# Designing a minibinder against single-stranded DNA-binding protein

An exposed phenylalanine sits at the end of a strand in our target, single-stranded DNA-binding protein. Our starting design, a helical minibinder of 85 residues, gathers several side chains around that ring and lays helices 1 and 4 across the neighboring strands.

Target: MRSINRFTVAGNVGSVTSFNKAVKVSIAADRHWTNDAGKKETRTDWVTVTVFDDQAAWIKENVSKGQPVIAEGRINNSSYEKDGETIYTTDLVATTFNAFQVANANASD

Starting binder: SRERELMENFIDYFLDILIYNGVLPPAKRAAARSPEGFLAALRALRRRIKEAEDTDPSAVAFGREEYDRAKSVYRRMLRRARAAQ

A model of the two together, with the target as the first chain:
């Protein structure tokens, strides 16, 4: 039967680092709550996604810090070695990346 | 093995970066899985990073991160090649 390997993250862009047709976009996914003492607290989950090809080139030119975005794709678990130790890493490879303007959300299109 | 599969996943991810950016021709993908071909790919990436050093800090940061991750894979390829003798 068909397996599923997918992630979805929505939030606001922190930074965009690009190598022409490959970009990494950090996305802030904020959580807000009021603690037992009545104090408002926030936790930010920073999630970096990788985008390739023409969509990456578009992101480089059109996506900026603070912009609301939704990214979906596959989870690529990998490893490499550093100083004799195996480092296990996760790269989130987005196949769908949508950015929205503050005045007009396009998530449903 | 699980560890070999994880390394192969990194190699595929790394080669995708190089191919989409014209650093490595698609026809050379299979050859880049050998120690000699992978070293050539690393050198091509280093040249592209050097070309960007004065003009594109984002490309330098991206490229150096992936280059550093990939160097260890080359050394592992060499160890595996020696062990197979």
């Amino acid at each position: 039967m068909r397996s599923i390997n997918r992630f979805t993250v929505a939030g606001n862009v922190g930074s965009v680092t690009s190598f022409n047709k490959a970009v990494k976009v950090s996305i802030a996914a904020d959580r807000h709550w009021t603690n037992d003492a009545g104090k408002k607290e926030t936790r930010t989950d920073w999630v970096t996604v990788t985008v390739f090809d023409d969509q990456a080139a578009w992101i480089k030119e059109n996506v900026s810090k603070g912009q609301p975005v939704i990214a979906e794709g596959r989870i690529n678990n990998s490893s490499y070695e550093k100083d004799g130790e195996t480092i296990y890493t996760t790269d989130l490879v987005a196949t769908t990346f949508n950015a929205f303007q503050v005045a007009n959300a396009n998530a449903s299109d | 093995s699980r560890e070999r599969e994880l390394m192969e996943n990194f190699i595929d991810y790394f080669l995708d970066i190089l191919i989409y950016n014209g650093v490595l021709p698609p026809a050379k993908r299979a050859a880049a899985r050998s120690p000699e071909g992978f070293l050539a790919a690393l050198r091509a990436l280093r040249r592209r990073i050097k070309e960007a050093e004065d003009t594109d800090p984002s490309a330098v940061a991206f490229g150096r991160e992936e280059y550093d991750r990939a160097k260890s894979v080359y050394r592992r390829m060499l160890r595996r090649a020696r062990a197979a003798q």

The phenylalanine is target F19. Residues belong to the binder unless assigned to the target, and each variant is made from and compared with the baseline, the best design so far. All structures and binding outcomes here are computed; none is measured.

## Helix 1 over target F52

Q: Is it true that M to N at position 7, with D to Y at position 16, leaves binding unaffected?

A: No, predicted binding drops sharply. In the baseline's helix 1, M7 only grazes target S79, while D16 rests on target F52. Tyrosine might seem a natural partner for that ring, but the variant cannot be placed reliably on the target, so neither edit can be singled out.

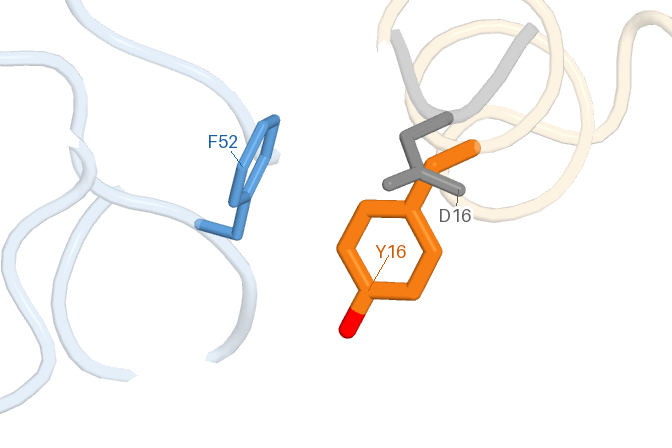
D to Y at position 16 beside target F52, with the old side chain gray, the new one orange and target residues blue. In every panel, a dashed line is a polar contact in that particular model; the text follows the consensus of the predictions, so the two can differ.

Q: Is the variant with Y to E at position 20 and R to A at position 48 the better binder?

A: No, it is predicted to be worse. Y20 in helix 1 lies against target F52 and D53, and R48 in helix 3 against target F19. The new arrangement is uncertain, but glutamate may repel target D53, and alanine offers little to cover a ring.

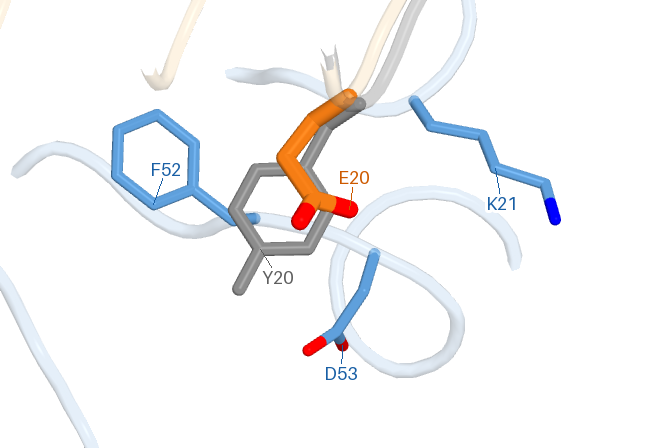
Y to E at position 20, with target K21, F52 and D53.

## The target strands from T17 to K24

Q: Are V to I at position 23 and S to D at position 58 worth making?

A: Probably, yes: a gain in binding is predicted. Loop residue 23 still touches target F19, now with an extra carbon. In helix 4, residue 58 trades a hydrogen bond to the backbone of target S18 for packing against target T17. Either edit could supply the gain, and both enter the baseline.

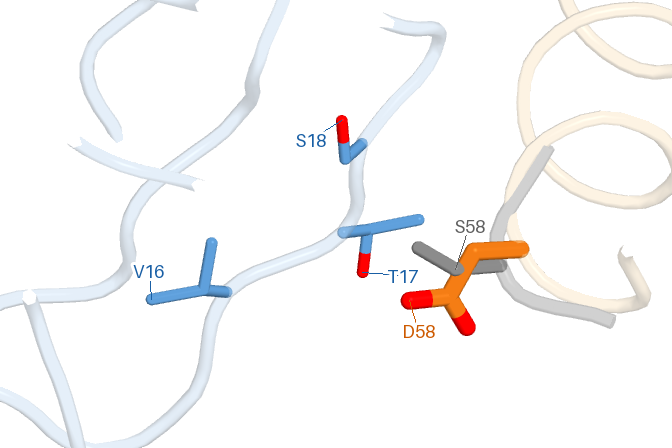
S to D at position 58, with target V16, T17 and S18.

Q: Does E to D at position 66 compromise binding relative to the baseline?

A: Yes, the prediction is weaker binding. This helix 4 residue keeps its salt bridge to target K24, but I17, N21 and D58 lose packing against target A22, K21 and T17, respectively, while other contacts form. Perhaps the shorter acid reaches the lysine only by shifting the interface.

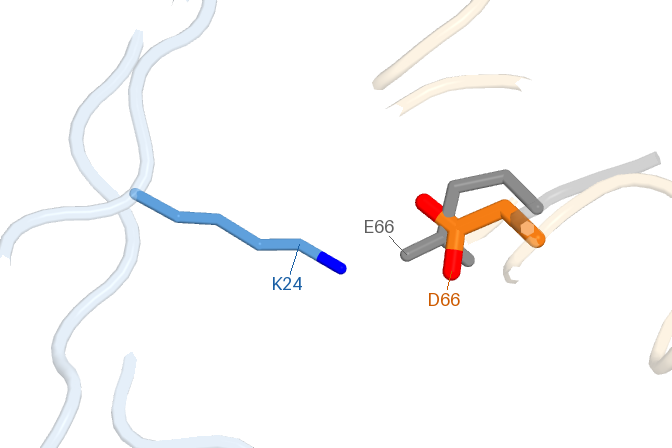
E to D at position 66, with target K24.

## The sheet around target D91

Q: What consequence do Y to N at position 13 and I to M at position 23 have for binding?

A: Modelled binding becomes weaker. Y13 in helix 1 hydrogen-bonds to target T50 and covers target T50, F52, D91 and V93; asparagine scarcely reaches this patch. The salt bridges from E65 to target K24 and from R69 to target D91 also disappear. M23 still meets target F19, so the missing ring is the likelier cause.

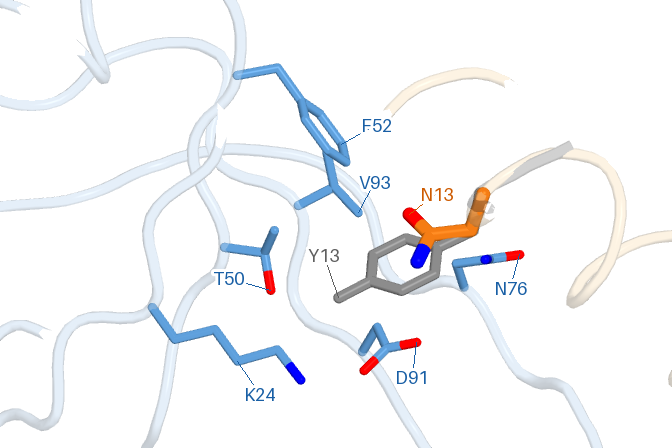
Y to N at position 13, with target T50, F52, D91 and V93.

Q: Does the variant with R to F at position 69 and R to Y at position 76 enhance binding?

A: No, it greatly reduces predicted binding. In helix 4, R69 pairs with target D91, hydrogen-bonds to target T89 and leans on target Y80, while R76 hydrogen-bonds to target S79. No dependable complex emerges, but the rings plausibly cannot replace this polar network.

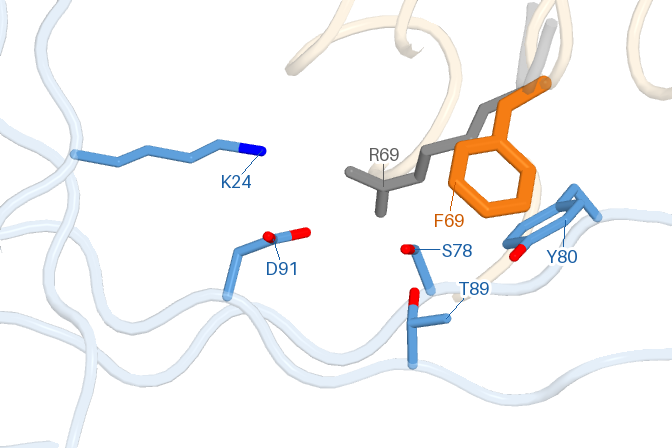
R to F at position 69, laid onto the earlier design's pose, with target K24, Y80, T89 and D91.

## Helix 4 between target F19 and E81

Q: Is it true that G to L at position 63 leaves binding unaffected?

A: No, computed binding falls steeply. G63 in helix 4 just brushes target F19. The leucine variant has no trustworthy placement, so we can only infer that glycine leaves room that a bulky side chain would block.

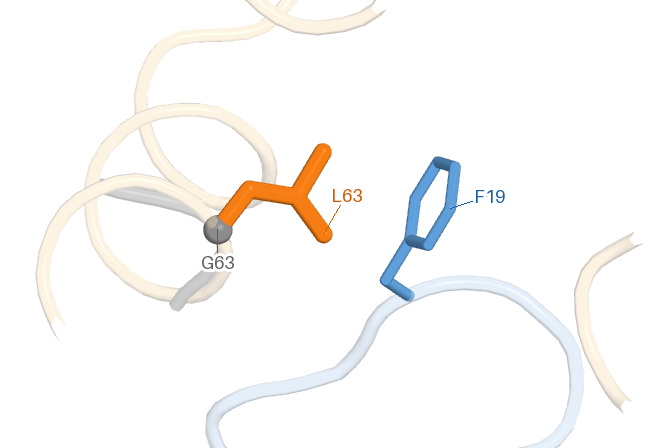
G to L at position 63, with target F19.

Q: Is the variant with I to A at position 23 and A to L at position 59 the better binder?

A: No, it is predicted to be much worse. Both I23 and A59 touch target F19, and A59 in helix 4 shares a backbone hydrogen bond with target S18. The edits may uncover one side of the ring and crowd another, though the variant's geometry is too uncertain to tell.

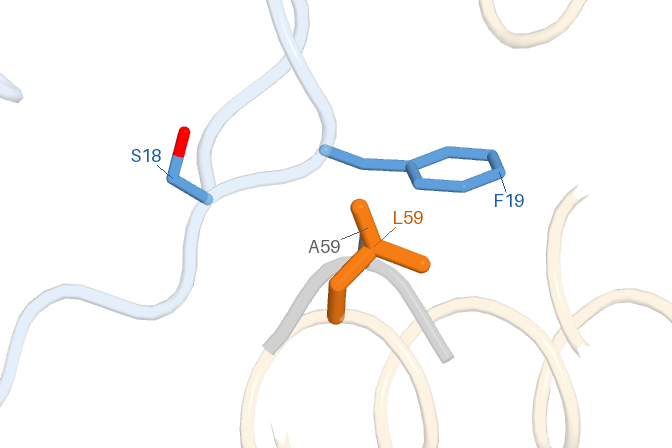
A to L at position 59, with target S18 and F19.

Q: Are R to E at position 69 and R to K at position 79 worth making?

A: Probably not; binding is predicted to fall a long way, with no clear docking arrangement. In the baseline, R69 and R79 form salt bridges with target D91 and E81, respectively. Lysine preserves the charge and glutamate reverses it. An acid at 69 might suit nearby target K24, but repulsion from target D91 could outweigh that.

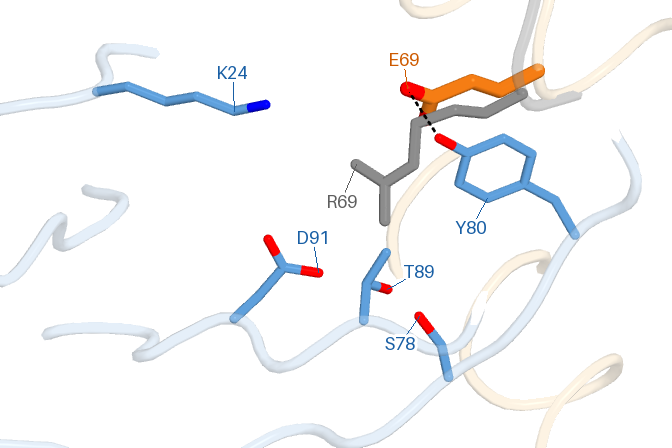
R to E at position 69, with target K24, Y80, T89 and D91.

## The pocket around target F19

Q: What do I to V at position 11 and A to V at position 59 do to binding?

A: Predicted binding becomes stronger. Residue 11 in helix 1 makes no lasting target contact before or after. V59 retains alanine's backbone bond to target S18 and its contact with target F19, although Y13 loses its hydrogen bond to target T50. Valine may fill space that leucine overfills, but an indirect effect from position 11 remains possible. Both edits join the baseline.

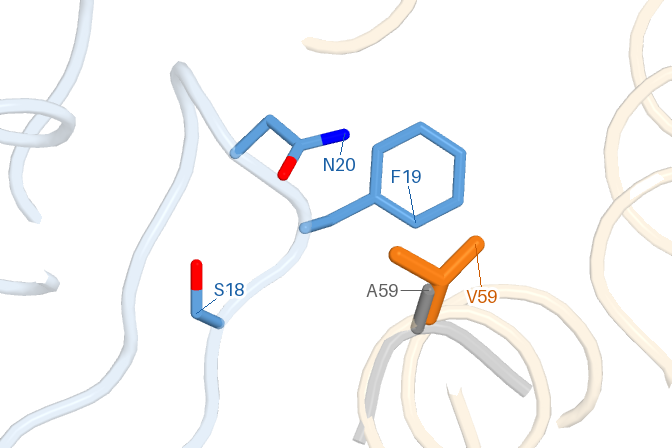
A to V at position 59, with target S18, F19 and N20.

Q: Does N to S at position 21 enhance binding?

A: Yes, a large enhancement is predicted. At the end of helix 1, N21 hydrogen-bonds to the backbone of target F19 and K21. Serine stays against target F19 and bonds through its own backbone to target N20. Y20 gains a backbone-to-backbone bond with target K21, and Y13 regains its bond to target T50. The smaller side chain seems to let the helix settle against the target's loop. S21 is carried forward.

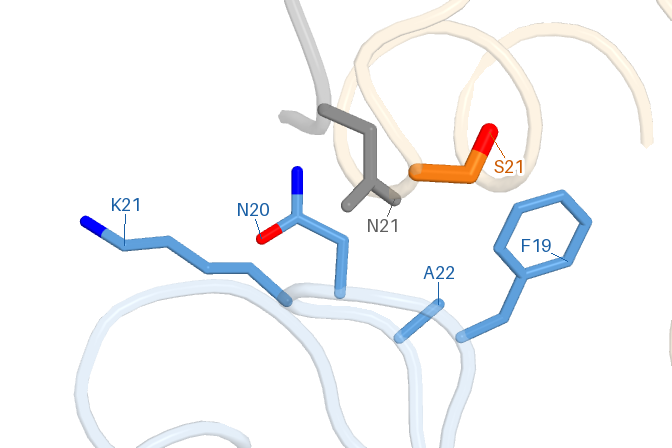
N to S at position 21, with target F19, N20, K21 and A22.

Q: Is it true that L to V at position 45, with R to E at position 48, leaves binding unaffected?

A: No, a large drop is expected. Both original helix 3 residues press on target F19. The shorter V45 hardly reaches it, whereas E48 keeps contact and adds a hydrogen bond to target N20. Y20 also loses its hold on target K21. A looser pocket may be responsible, but the two edits are not separated.

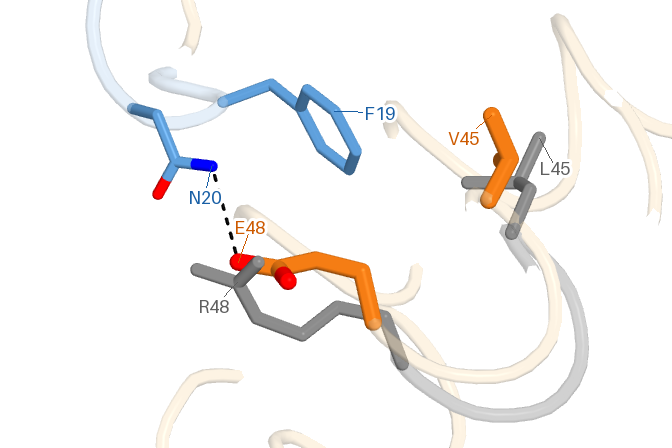
R to E at position 48 and L to V at position 45, with target F19 and N20.

## Helix 1 along target N76 to S79 and F52

Q: Is the variant with N to D at position 9 and R to Y at position 48 the better binder?

A: No, it is predicted to be far worse. N9 in helix 1 hydrogen-bonds to target N76 and the backbone of target N77, while D9 only skims them. L6 also loses its backbone bond to target S79. Since Y48 still contacts target F19, suspicion falls on aspartate, whose charged side chain cannot donate a hydrogen bond as an amide can.

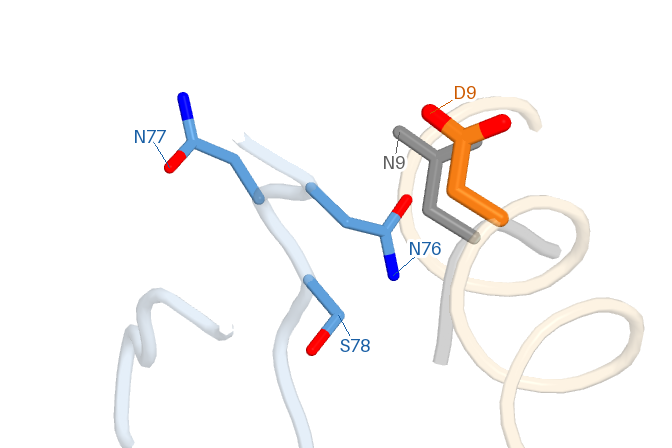
N to D at position 9, with target N76, N77 and S78.

Q: Are L to E at position 6 and Y to F at position 13 worth making?

A: Probably not; predicted binding declines. Glutamate at helix 1 position 6 stays against target S78 and Y88, but loses leucine's packing with target N77 and its backbone bond to target S79. F13 keeps the ring contacts while giving up the hydrogen bond to target T50. From this variant alone, either loss could matter.

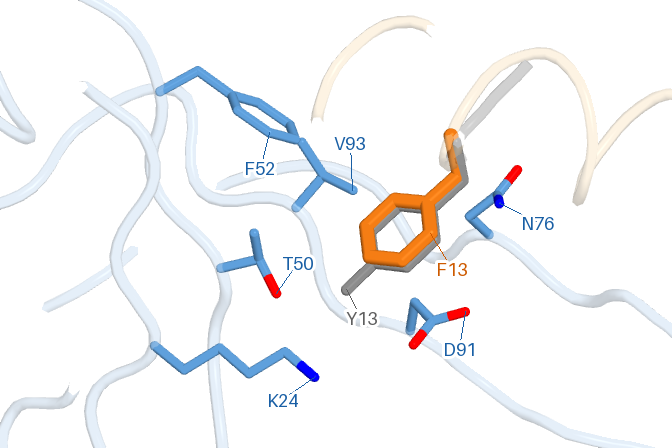
Y to F at position 13, with target T50, F52, D91 and V93.

Q: Do N to F at position 9 and D to A at position 58 compromise binding?

A: Yes, severely, according to the prediction. F9 retains the backbone bond to target N76 but cannot make asparagine's bond to target N77. D58, which in this baseline touches target T17 and hydrogen-bonds to the backbone of target S18, gives way to an alanine that scarcely meets either. Losing polar anchors at two separate sites may explain the fall.

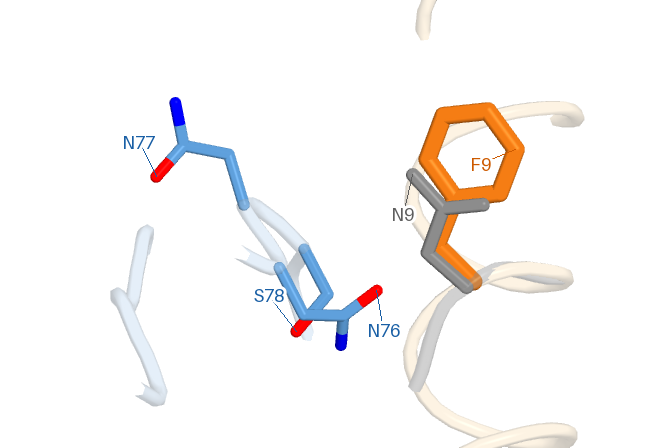
N to F at position 9, with target N76, N77 and S78.

Q: What consequence do F to T at position 10 and Y to K at position 20 have?

A: Computed binding becomes much weaker. F10 in helix 1 only grazes the target, whereas T10 bonds to the backbone of target S79. K20 stays against target F52 and adds a salt bridge to target D53. Yet L6 and N9 lose their hydrogen bonds along target N76 to S79. The new contacts apparently fail to repay the loss of those bonds or of the aromatic rings.

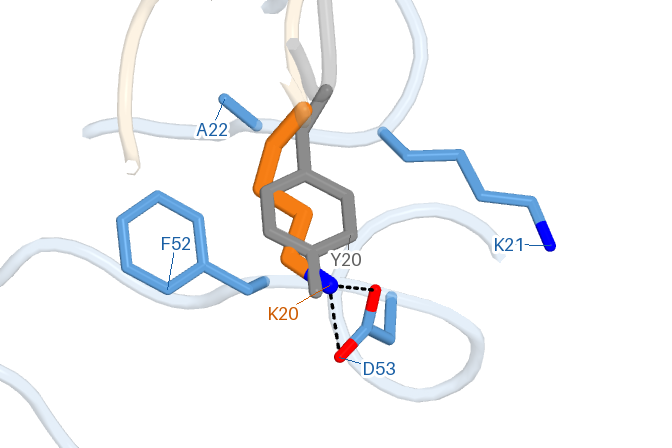
Y to K at position 20, with target K21, A22, F52 and D53.

## From target T50 out to E81 and Y88

Q: Does the variant with Y to F at position 13 and R to M at position 76 enhance binding?

A: No, predicted binding is essentially unaltered, and the baseline stays. F13 again keeps its packing without the bond to target T50. M76 touches target E81 but loses the salt bridge to it and the hydrogen bond to target S79. The hydroxyl and this charge both seem dispensable, which points toward E6 as the problem in the earlier F13 variant.

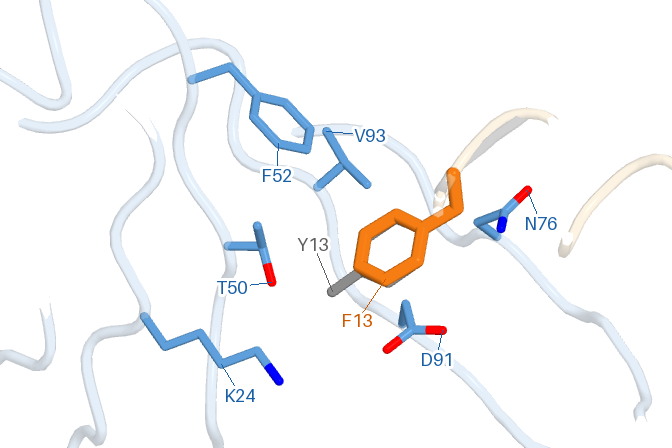
Y to F at position 13, with target T50, F52, D91 and V93.

Q: Does E to R at position 3 enhance binding?

A: No, modelled binding is about the same, and the edit is not kept. Near the start of helix 1, E3 makes only glancing contact with target S79 and Y88, as R3 does with target S79 and T86. Charge probably matters little at so loosely engaged a position.

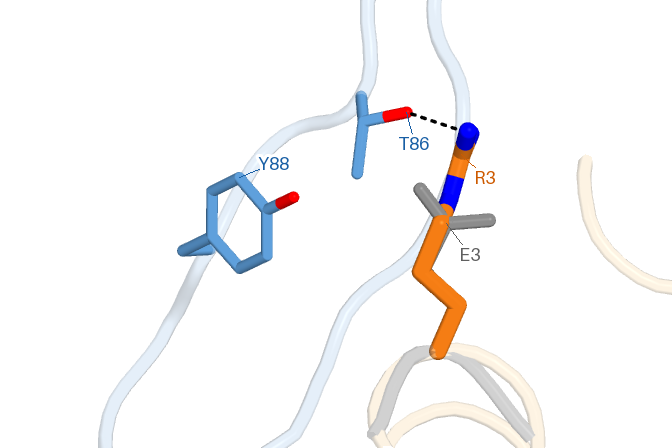
E to R at position 3, with target T86 and Y88.

## The whole interface

The best design carries I to V at position 11, N to S at position 21, V to I at position 23, S to D at position 58 and A to V at position 59. It is predicted to bind far better than the start, with a confidently modelled interface.

Final binder: SRERELMENFVDYFLDILIYSGILPPAKRAAARSPEGFLAALRALRRRIKEAEDTDPDVVAFGREEYDRAKSVYRRMLRRARAAQ

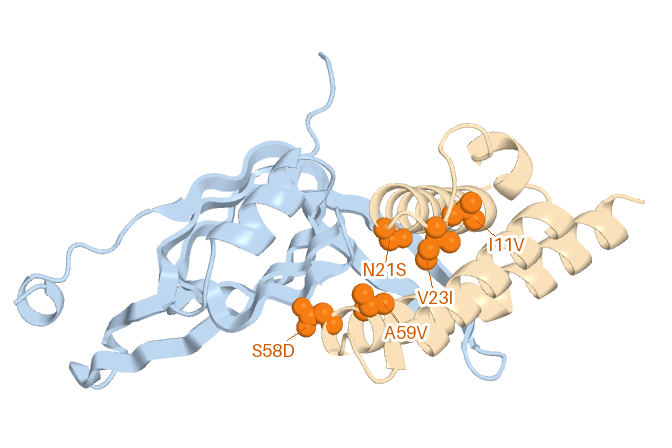
The final complex, with the target pale blue, the binder pale orange and side chains that differ from the start as orange spheres.

Around target F19, the predictions favor a fitted pocket of I23, L45, R48, V59 and F62, with glycine at 63. The clearest single-edit gain comes from small, polar S21 beside the target's loop. Over target F52 they favor aromatic rings at 13 and 20, with the hydroxyl at 13 apparently optional.

They also favor L6 and the amide of N9 along target N76 to S79, D58 beside target T17 and S18, glutamate's reach from 66 to target K24, and arginine at 69 facing target D91. Many of these preferences rest on paired edits and remain inferences. For predicted binding, avoid crowding or uncovering target F19, placing acids against target D53 or D91, and trading hydrogen bonds to the target's backbone along N76 to S79 for other contacts.